Trying replacements in a minibinder for a phosphopantetheine-containing protein

The target is a phosphopantetheine-containing protein from Saccharomonospora.

Target sequence: MSDPDISMEELGELLSSSSGVRVDTAELTAATTFDDLGLDSLAVLGVITAIERNRGVVLPPEAQETRSVREFLTILNDTLRKAA

Starting minibinder: NNLTKEEKITEVQKKELRKQISKVIPPIEKLLERLEEVSKNKEVKKLVKRTKKFIEVYYEAVEYLAKATLEIILEDLRKEKKTLEKILKRELN

Predicted structure:
């Protein structure tokens, strides 16, 4: 893949490394929430923090307000495409 | 010197937020250390691990964070501190 997008698998790895708990990407569906994975707001904030540093972007407030993993990924990739 | 007035204000506000976050982290680190020593609860151990990891990520990223992100971090760490205090009180009973 040559686009700037982060895959669901890559997001799972970021969630795991930033939260200290394993996230199984095979269980992620369009309806999966962070609560379903046992991830609290601090865990999600850790992912946002890591992405902002590593990609040099600023994620919009909606990224912190969404409960949906799929919506979060959409917001993230929209931001990365605009920065690319 | 090349920053606009608005950019200079934002940098001052970010500096103040980082200072407040720096004040809240040491008490949290002490709570985590005590919980790690006394708790046998699996969910508490997970919370300790997640919080330690967040602090590590924060220090790696702090110079790159937007003001809005720093505001949320400060609020969440203050809430986390209260949660950890409650958990420690229960563990010592």
């Amino acid at each position: 893949m040559s686009d700037p997008d982060i895959s669901m698998e890559e997001l799972g790895e970021l969630l795991s490394s930033s939260s200290g708990v394993r996230v199984d990407t095979a269980e992620l569906t369009a309806a999966t929430t962070f609560d379903d994975l046992g991830l609290d707001s601090l865990a999600v904030l850790g992912v946002i923090t890591a992405i902002e540093r590593n990609r040099g972007v600023v994620l919009p407030p909606e990224a912190q307000e969404t409960r949906s993993v799929r919506e979060f990924l959409t917001i993230l990739n929209d931001t990365l495409r605009k920065a690319a | 010197n090349n920053l606009t007035k608005e950019e200079k204000i934002t940098e001052v506000q970010k500096k103040e937020l980082r200072k407040q976050i720096s004040k809240v982290i040491p008490p949290i680190e002490k709570l985590l250390e005590r919980l790690e020593e006394v708790s046998k609860n699996k969910e508490v151990k997970k919370l300790v691990k997640r919080t330690k990891k967040f602090i590590e990520v924060y220090y790696e990223a702090v110079e790159y964070l937007a003001k809005a992100t720093l505001e949320i971090i400060l609020e969440d760490l203050r809430k986390e501190k209260k949660t950890l205090e409650k958990i420690l009180k229960r563990e010592l009973n």

All structures and binding outcomes described here are computed predictions, and none has been measured.

Problem: In the starting design, E60 on the binder's second helix forms a salt bridge and a backbone hydrogen bond with target R53. How does E60→A fare?

Solution: The mutant comes out behind in the prediction, so the starting design remains the current lead. No reliable bound arrangement emerges. Alanine cannot pair with arginine's positive charge, which may account for the setback.

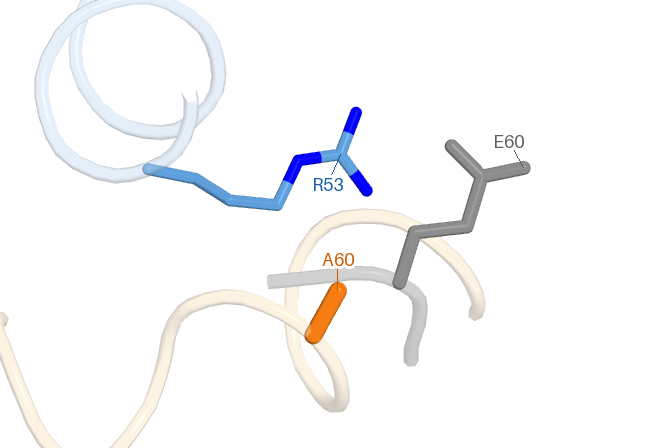
E60→A beside target R53, with the old side chain in gray, the new one in orange and target residues in blue. In every panel, a dashed line is a polar contact in that particular model; the text follows the consensus of the predictions, so the two can differ.

Problem: Binder D76, on the third helix, rests against target L45. What happens with D76→T?

Solution: This mutant comes out far ahead in the prediction and becomes the current lead. T76 still touches L45, and binder A66 gains a backbone hydrogen bond to target E52. Threonine, uncharged and bearing a methyl group, probably suits a leucine neighbor better than a carboxylate, which is costly to shield from water.

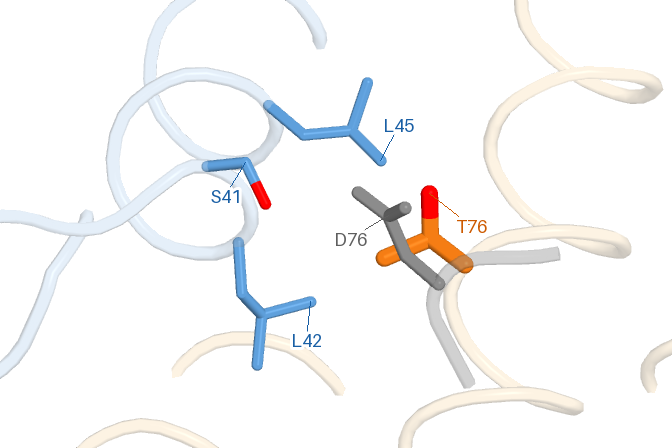
D76→T with target S41, L42 and L45.

Problem: A66, in the loop between those binder helices, touches target V58 besides bonding to target E52. What does A66→M do?

Solution: The prediction puts it behind the current lead. Methionine still meets V58, but the bond to E52 disappears, as does binder K49's hold on target G20. The longer side chain may nudge the binder out of position.

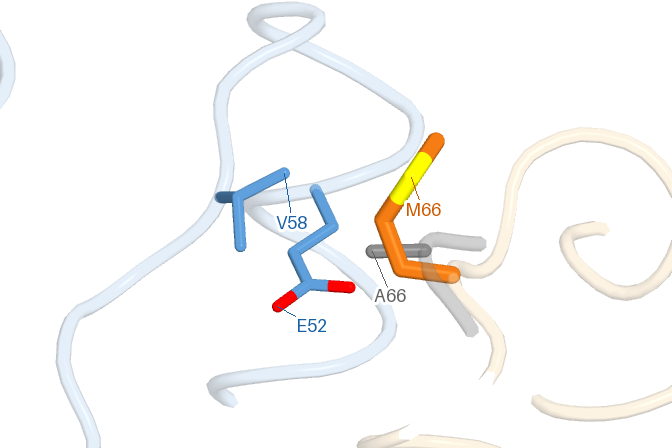
A66→M near target E52 and V58.

Problem: Binder A61, on the second helix, lies against target T49 and R53. How does A61→F compare?

Solution: It falls far behind in the prediction. The binder can no longer be placed on the target with confidence, plausibly because an aromatic ring needs much more room than alanine's methyl group.

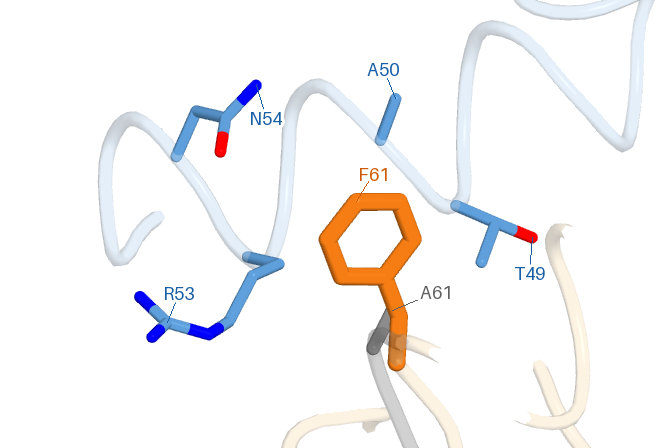
A61→F among target T49, A50, R53 and N54.

Problem: One turn earlier on that helix, binder V57 contacts target S18 and T49. What follows from V57→I?

Solution: The mutant comes out ahead in the prediction, and I57 joins T76 in the current lead. Isoleucine keeps the old contacts and also reaches target G46 and A50. Its extra carbon seems to fill spare space, outweighing the lost contacts of binder R50 with target V21 and binder K53 with target S19.

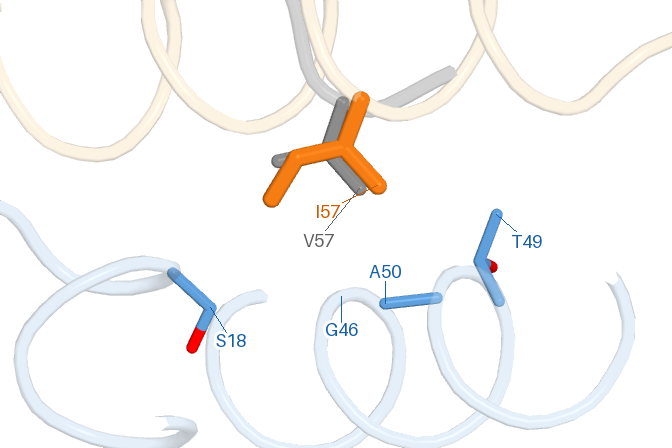
V57→I with target S18, G46, T49 and A50.

Problem: The ring of binder F54, also on the second helix, sits against target L42, L45 and G46. Where does F54→Y land?

Solution: It lands far behind in the prediction. Tyrosine keeps those neighbors and adds a hydrogen bond to target T49, but binder K49 and R50 lose touch with target G20 and S19, respectively. Accommodating the hydroxyl may shift the helix at a cost the new bond cannot repay.

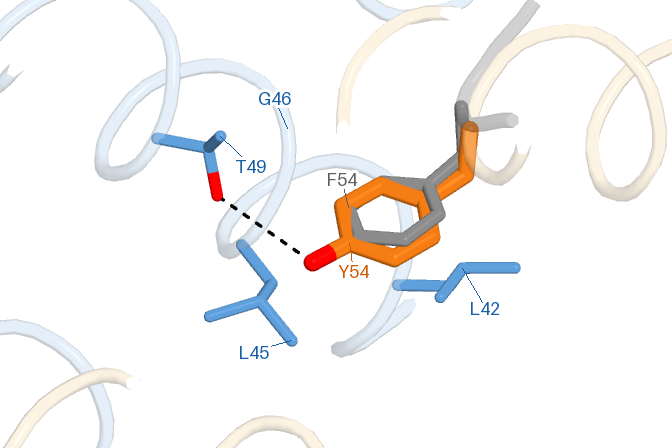
F54→Y beside target L42, L45, G46 and T49.

Problem: Binder I73, on the third helix, leans on target L45. What is the effect of I73→Y?

Solution: The prediction leaves this mutant far behind, with no dependable binding geometry. A likely reason is that the large, flat ring cannot fit where the branched aliphatic chain sits.

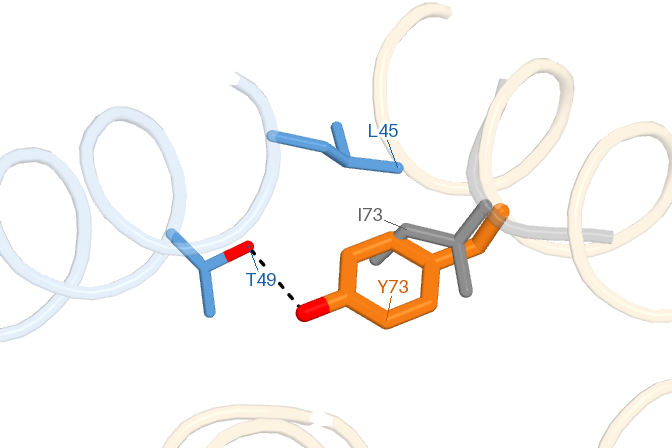
I73→Y near target L45 and T49.

Problem: Binder K53, on the second helix, runs alongside target S17 and S18. How does K53→M turn out?

Solution: It comes out about level in the prediction, and lysine stays. Methionine extends the contact to target S19 and G20, while binder K49 loses its hydrogen bond to the G20 backbone. The gain and loss may cancel, or both may be minor.

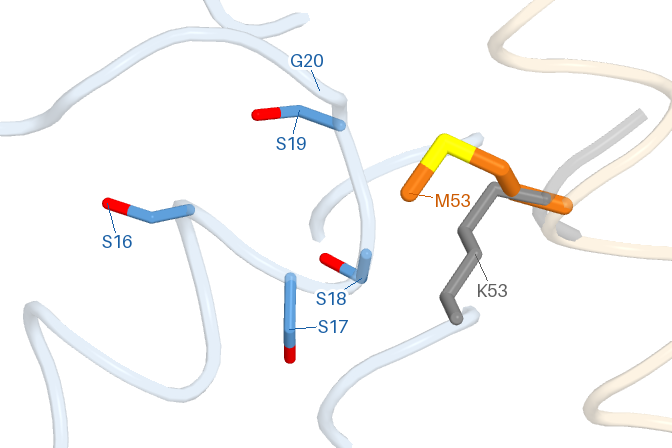
K53→M along target residues S16 through G20.

Problem: In the current lead, binder A61 on the second helix touches target R53. What comes of A61→L?

Solution: The mutant finishes far behind in the prediction. Leucine contacts target T49 as well as R53, but binder K53 parts from target S17 and S18, and binder K49 from target G20. Although binder T76 picks up target L42, the result suggests that bulk here, as with phenylalanine, keeps the second helix from seating properly.

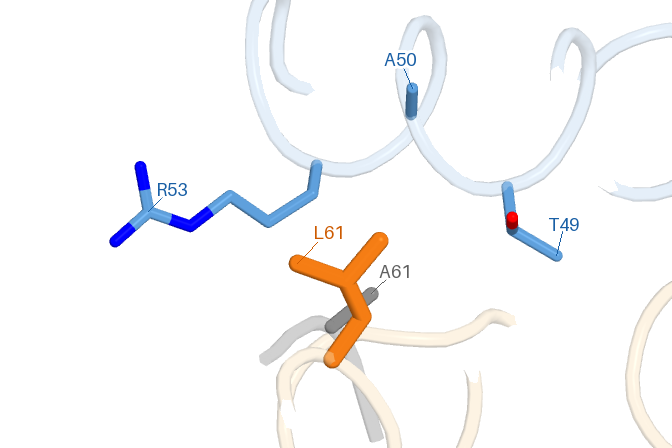
A61→L with target T49, A50 and R53.

Problem: L65, in the binder's loop, lies on target T49. How does the design respond to L65→Q?

Solution: In the prediction it drops far behind. Glutamine still touches T49 and hydrogen bonds to its backbone. Elsewhere, binder I57 loses target A50, binder R50 loses target S19, and binder K53 trades target S17 for S19. A polar amide is apparently a poor substitute for leucine's nonpolar packing.

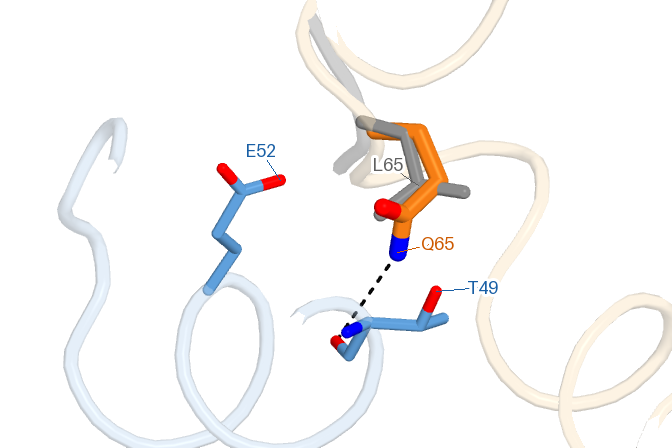
L65→Q next to target T49 and E52.

Problem: Binder R50, on the second helix, touches target S19 and forms a salt bridge with target D40. What does R50→E bring?

Solution: Mutant and current lead come out roughly even in the prediction, so arginine is kept. The salt bridge gives way to neighboring negative charges, and binder K53 loses target S17, while binder K46 gains a hydrogen bond to the backbone of target G38. That bond may compensate, or water may screen the charges.

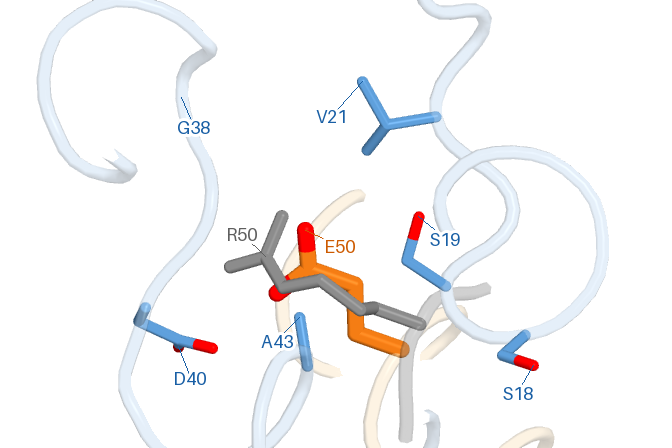
R50→E with target S19, V21, G38 and D40 among the surrounding residues.

Problem: Take binder R50 again, with its contacts to target S19 and D40. How does R50→Q perform?

Solution: The prediction shows little change, and the replacement is not adopted. Glutamine touches S19 without the salt bridge, and binder K53 again loses target S17. Since positive, negative and neutral side chains fare alike, the bridge probably contributes little.

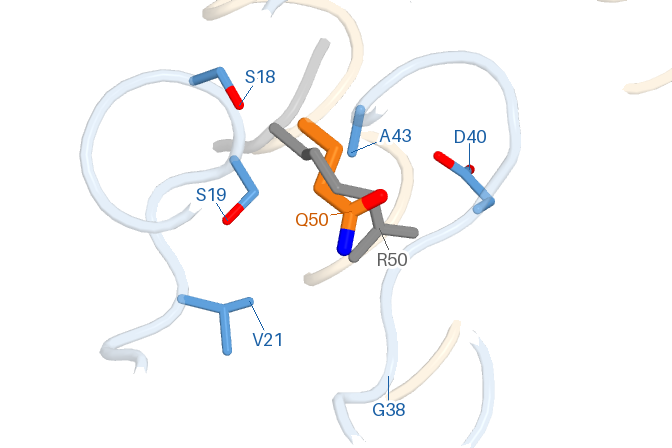
R50→Q in a view that includes target S18, S19, D40 and A43.

Problem: Binder A61 still sits against target R53. What is the outcome of A61→N?

Solution: This mutant comes out far behind in the prediction. Asparagine touches target T49 and R53, while binder I57 loses target A50 and binder K53 loses target S17. Aromatic, aliphatic and polar replacements all do poorly here, which points to size as the shared difficulty.

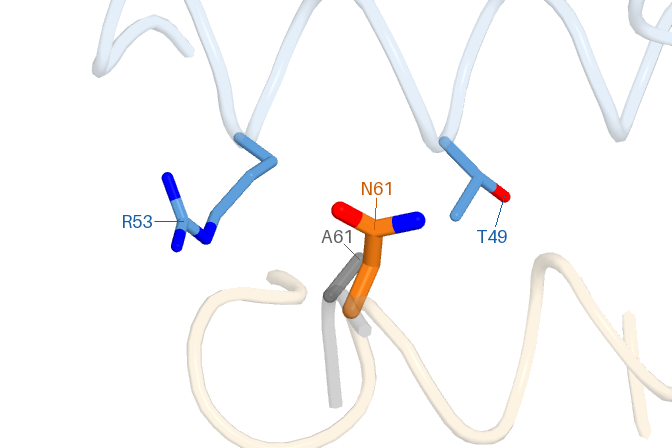
A61→N beside target T49 and R53.

Problem: Binder T69, on the third helix, touches target E52 and hydrogen bonds to it. Where does T69→R leave the design?

Solution: It moves ahead in the prediction, and the current lead now carries R69 with I57 and T76. Arginine forms a salt bridge with E52, lies against target I48 and hydrogen bonds to the backbone of target L59. Its reach and positive charge likely explain the gain. Elsewhere, binder K53's contact with target S17 becomes a hydrogen bond to its backbone, while binder R50 and A66 let go of target S19 and V58, respectively.

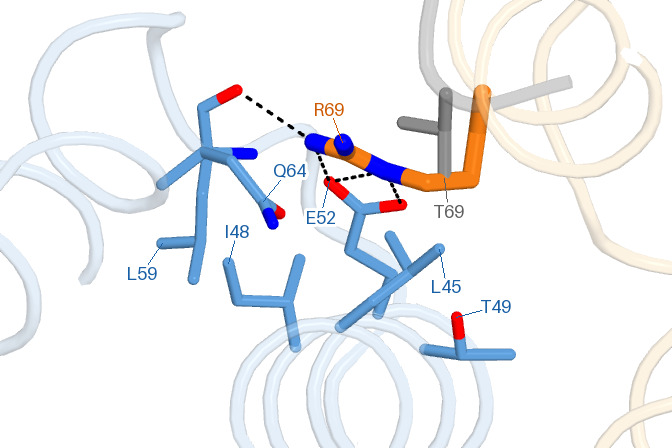
T69→R with nearby target residues including I48, E52 and L59.

Problem: Binder R69 now engages target I48, E52 and L59. What results from R69→P?

Solution: The prediction places the mutant far behind. Proline only grazes E52, binder T51 loses target L42, and binder K53 loses its bond to target S17. Besides giving up arginine's interactions, proline has a constrained backbone with no amide hydrogen and may distort this end of the third helix.

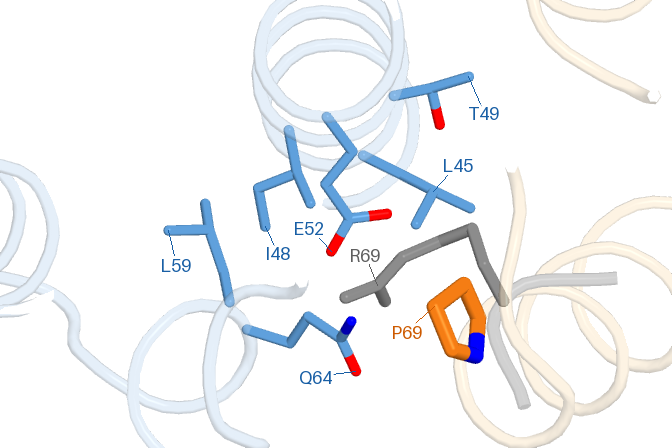
R69→P among target L45, I48, T49, E52, L59 and Q64.

Problem: Binder K49, on the second helix, by now only brushes target G20. How does K49→Q do?

Solution: It comes out neither clearly ahead nor behind in the prediction, and the current lead stands. Glutamine makes no lasting contact with the target, and lysine presumably has little to lose in this design.

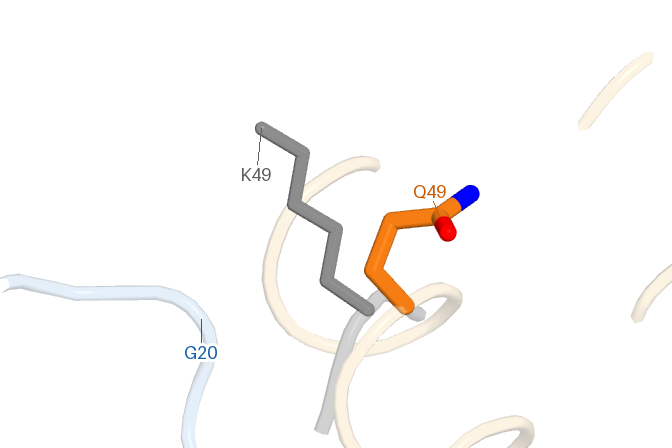
K49→Q near target G20.

Problem: Binder I73 continues to meet target L45 from the third helix. What happens with I73→D?

Solution: The mutant trails far behind in the prediction, and its position on the target is uncertain. Aspartate would remove nonpolar packing and put a charge beside leucine. Together with tyrosine, it suggests that this site needs both an oily surface and a compact shape.

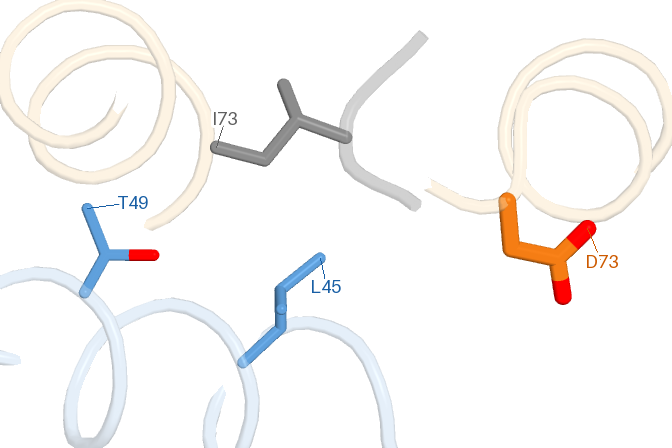
I73→D, overlaid on the current lead's pose, with target L45 and T49.

Problem: Binder L47, on the second helix, makes glancing contact with target D40. How does L47→P compare?

Solution: The two are about level in the prediction, so leucine remains. Proline has no persistent target contact, binder A66 regains target V58, and binder K53 loses its bond to target S17. Proline often disrupts helices, and the contacts do not explain why it is tolerated here.

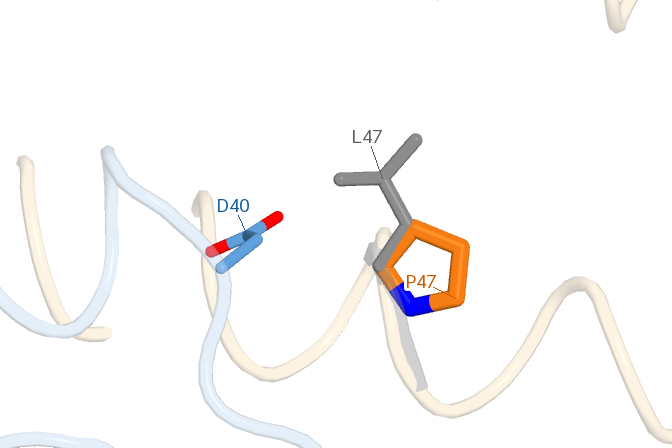
L47→P beside target D40.

The best design overall combines D76→T, V57→I and T69→R. It comes out far ahead of the start in the prediction, with a confidently modelled interface.

Final sequence: NNLTKEEKITEVQKKELRKQISKVIPPIEKLLERLEEVSKNKEVKKLVKRTKKFIEIYYEAVEYLAKARLEIILETLRKEKKTLEKILKRELN

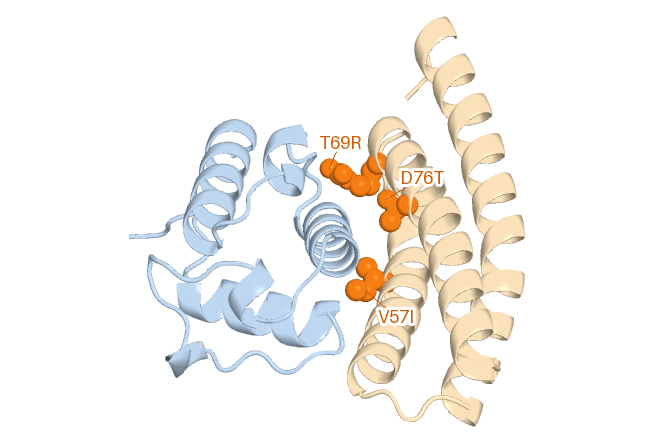
The whole final complex, with the target in pale blue, the binder in pale orange and side chains that differ from the start as orange spheres.

The predictions favor a binder that covers the target's helical surface from L42 to A50 with closely fitting, largely nonpolar side chains. On the binder, that means phenylalanine at 54, isoleucine at 57 and 73, leucine at 65, and uncharged threonine in preference to aspartate at 76. Position 61 does best as small alanine, and alanine also beats methionine at 66. Around this core, the predictions favor arginine at binder position 69, facing target E52, and glutamate at 60, facing target R53. Binder positions 47, 49, 50 and 53 tolerate the replacements tried.

What the predictions disfavor is negative charge beside target L45, extra bulk at binder position 61, tyrosine at 54 or 73, and proline at 69. They also favor preserving a nonpolar fit at 54 and 65 over trading it for a new hydrogen bond to target T49.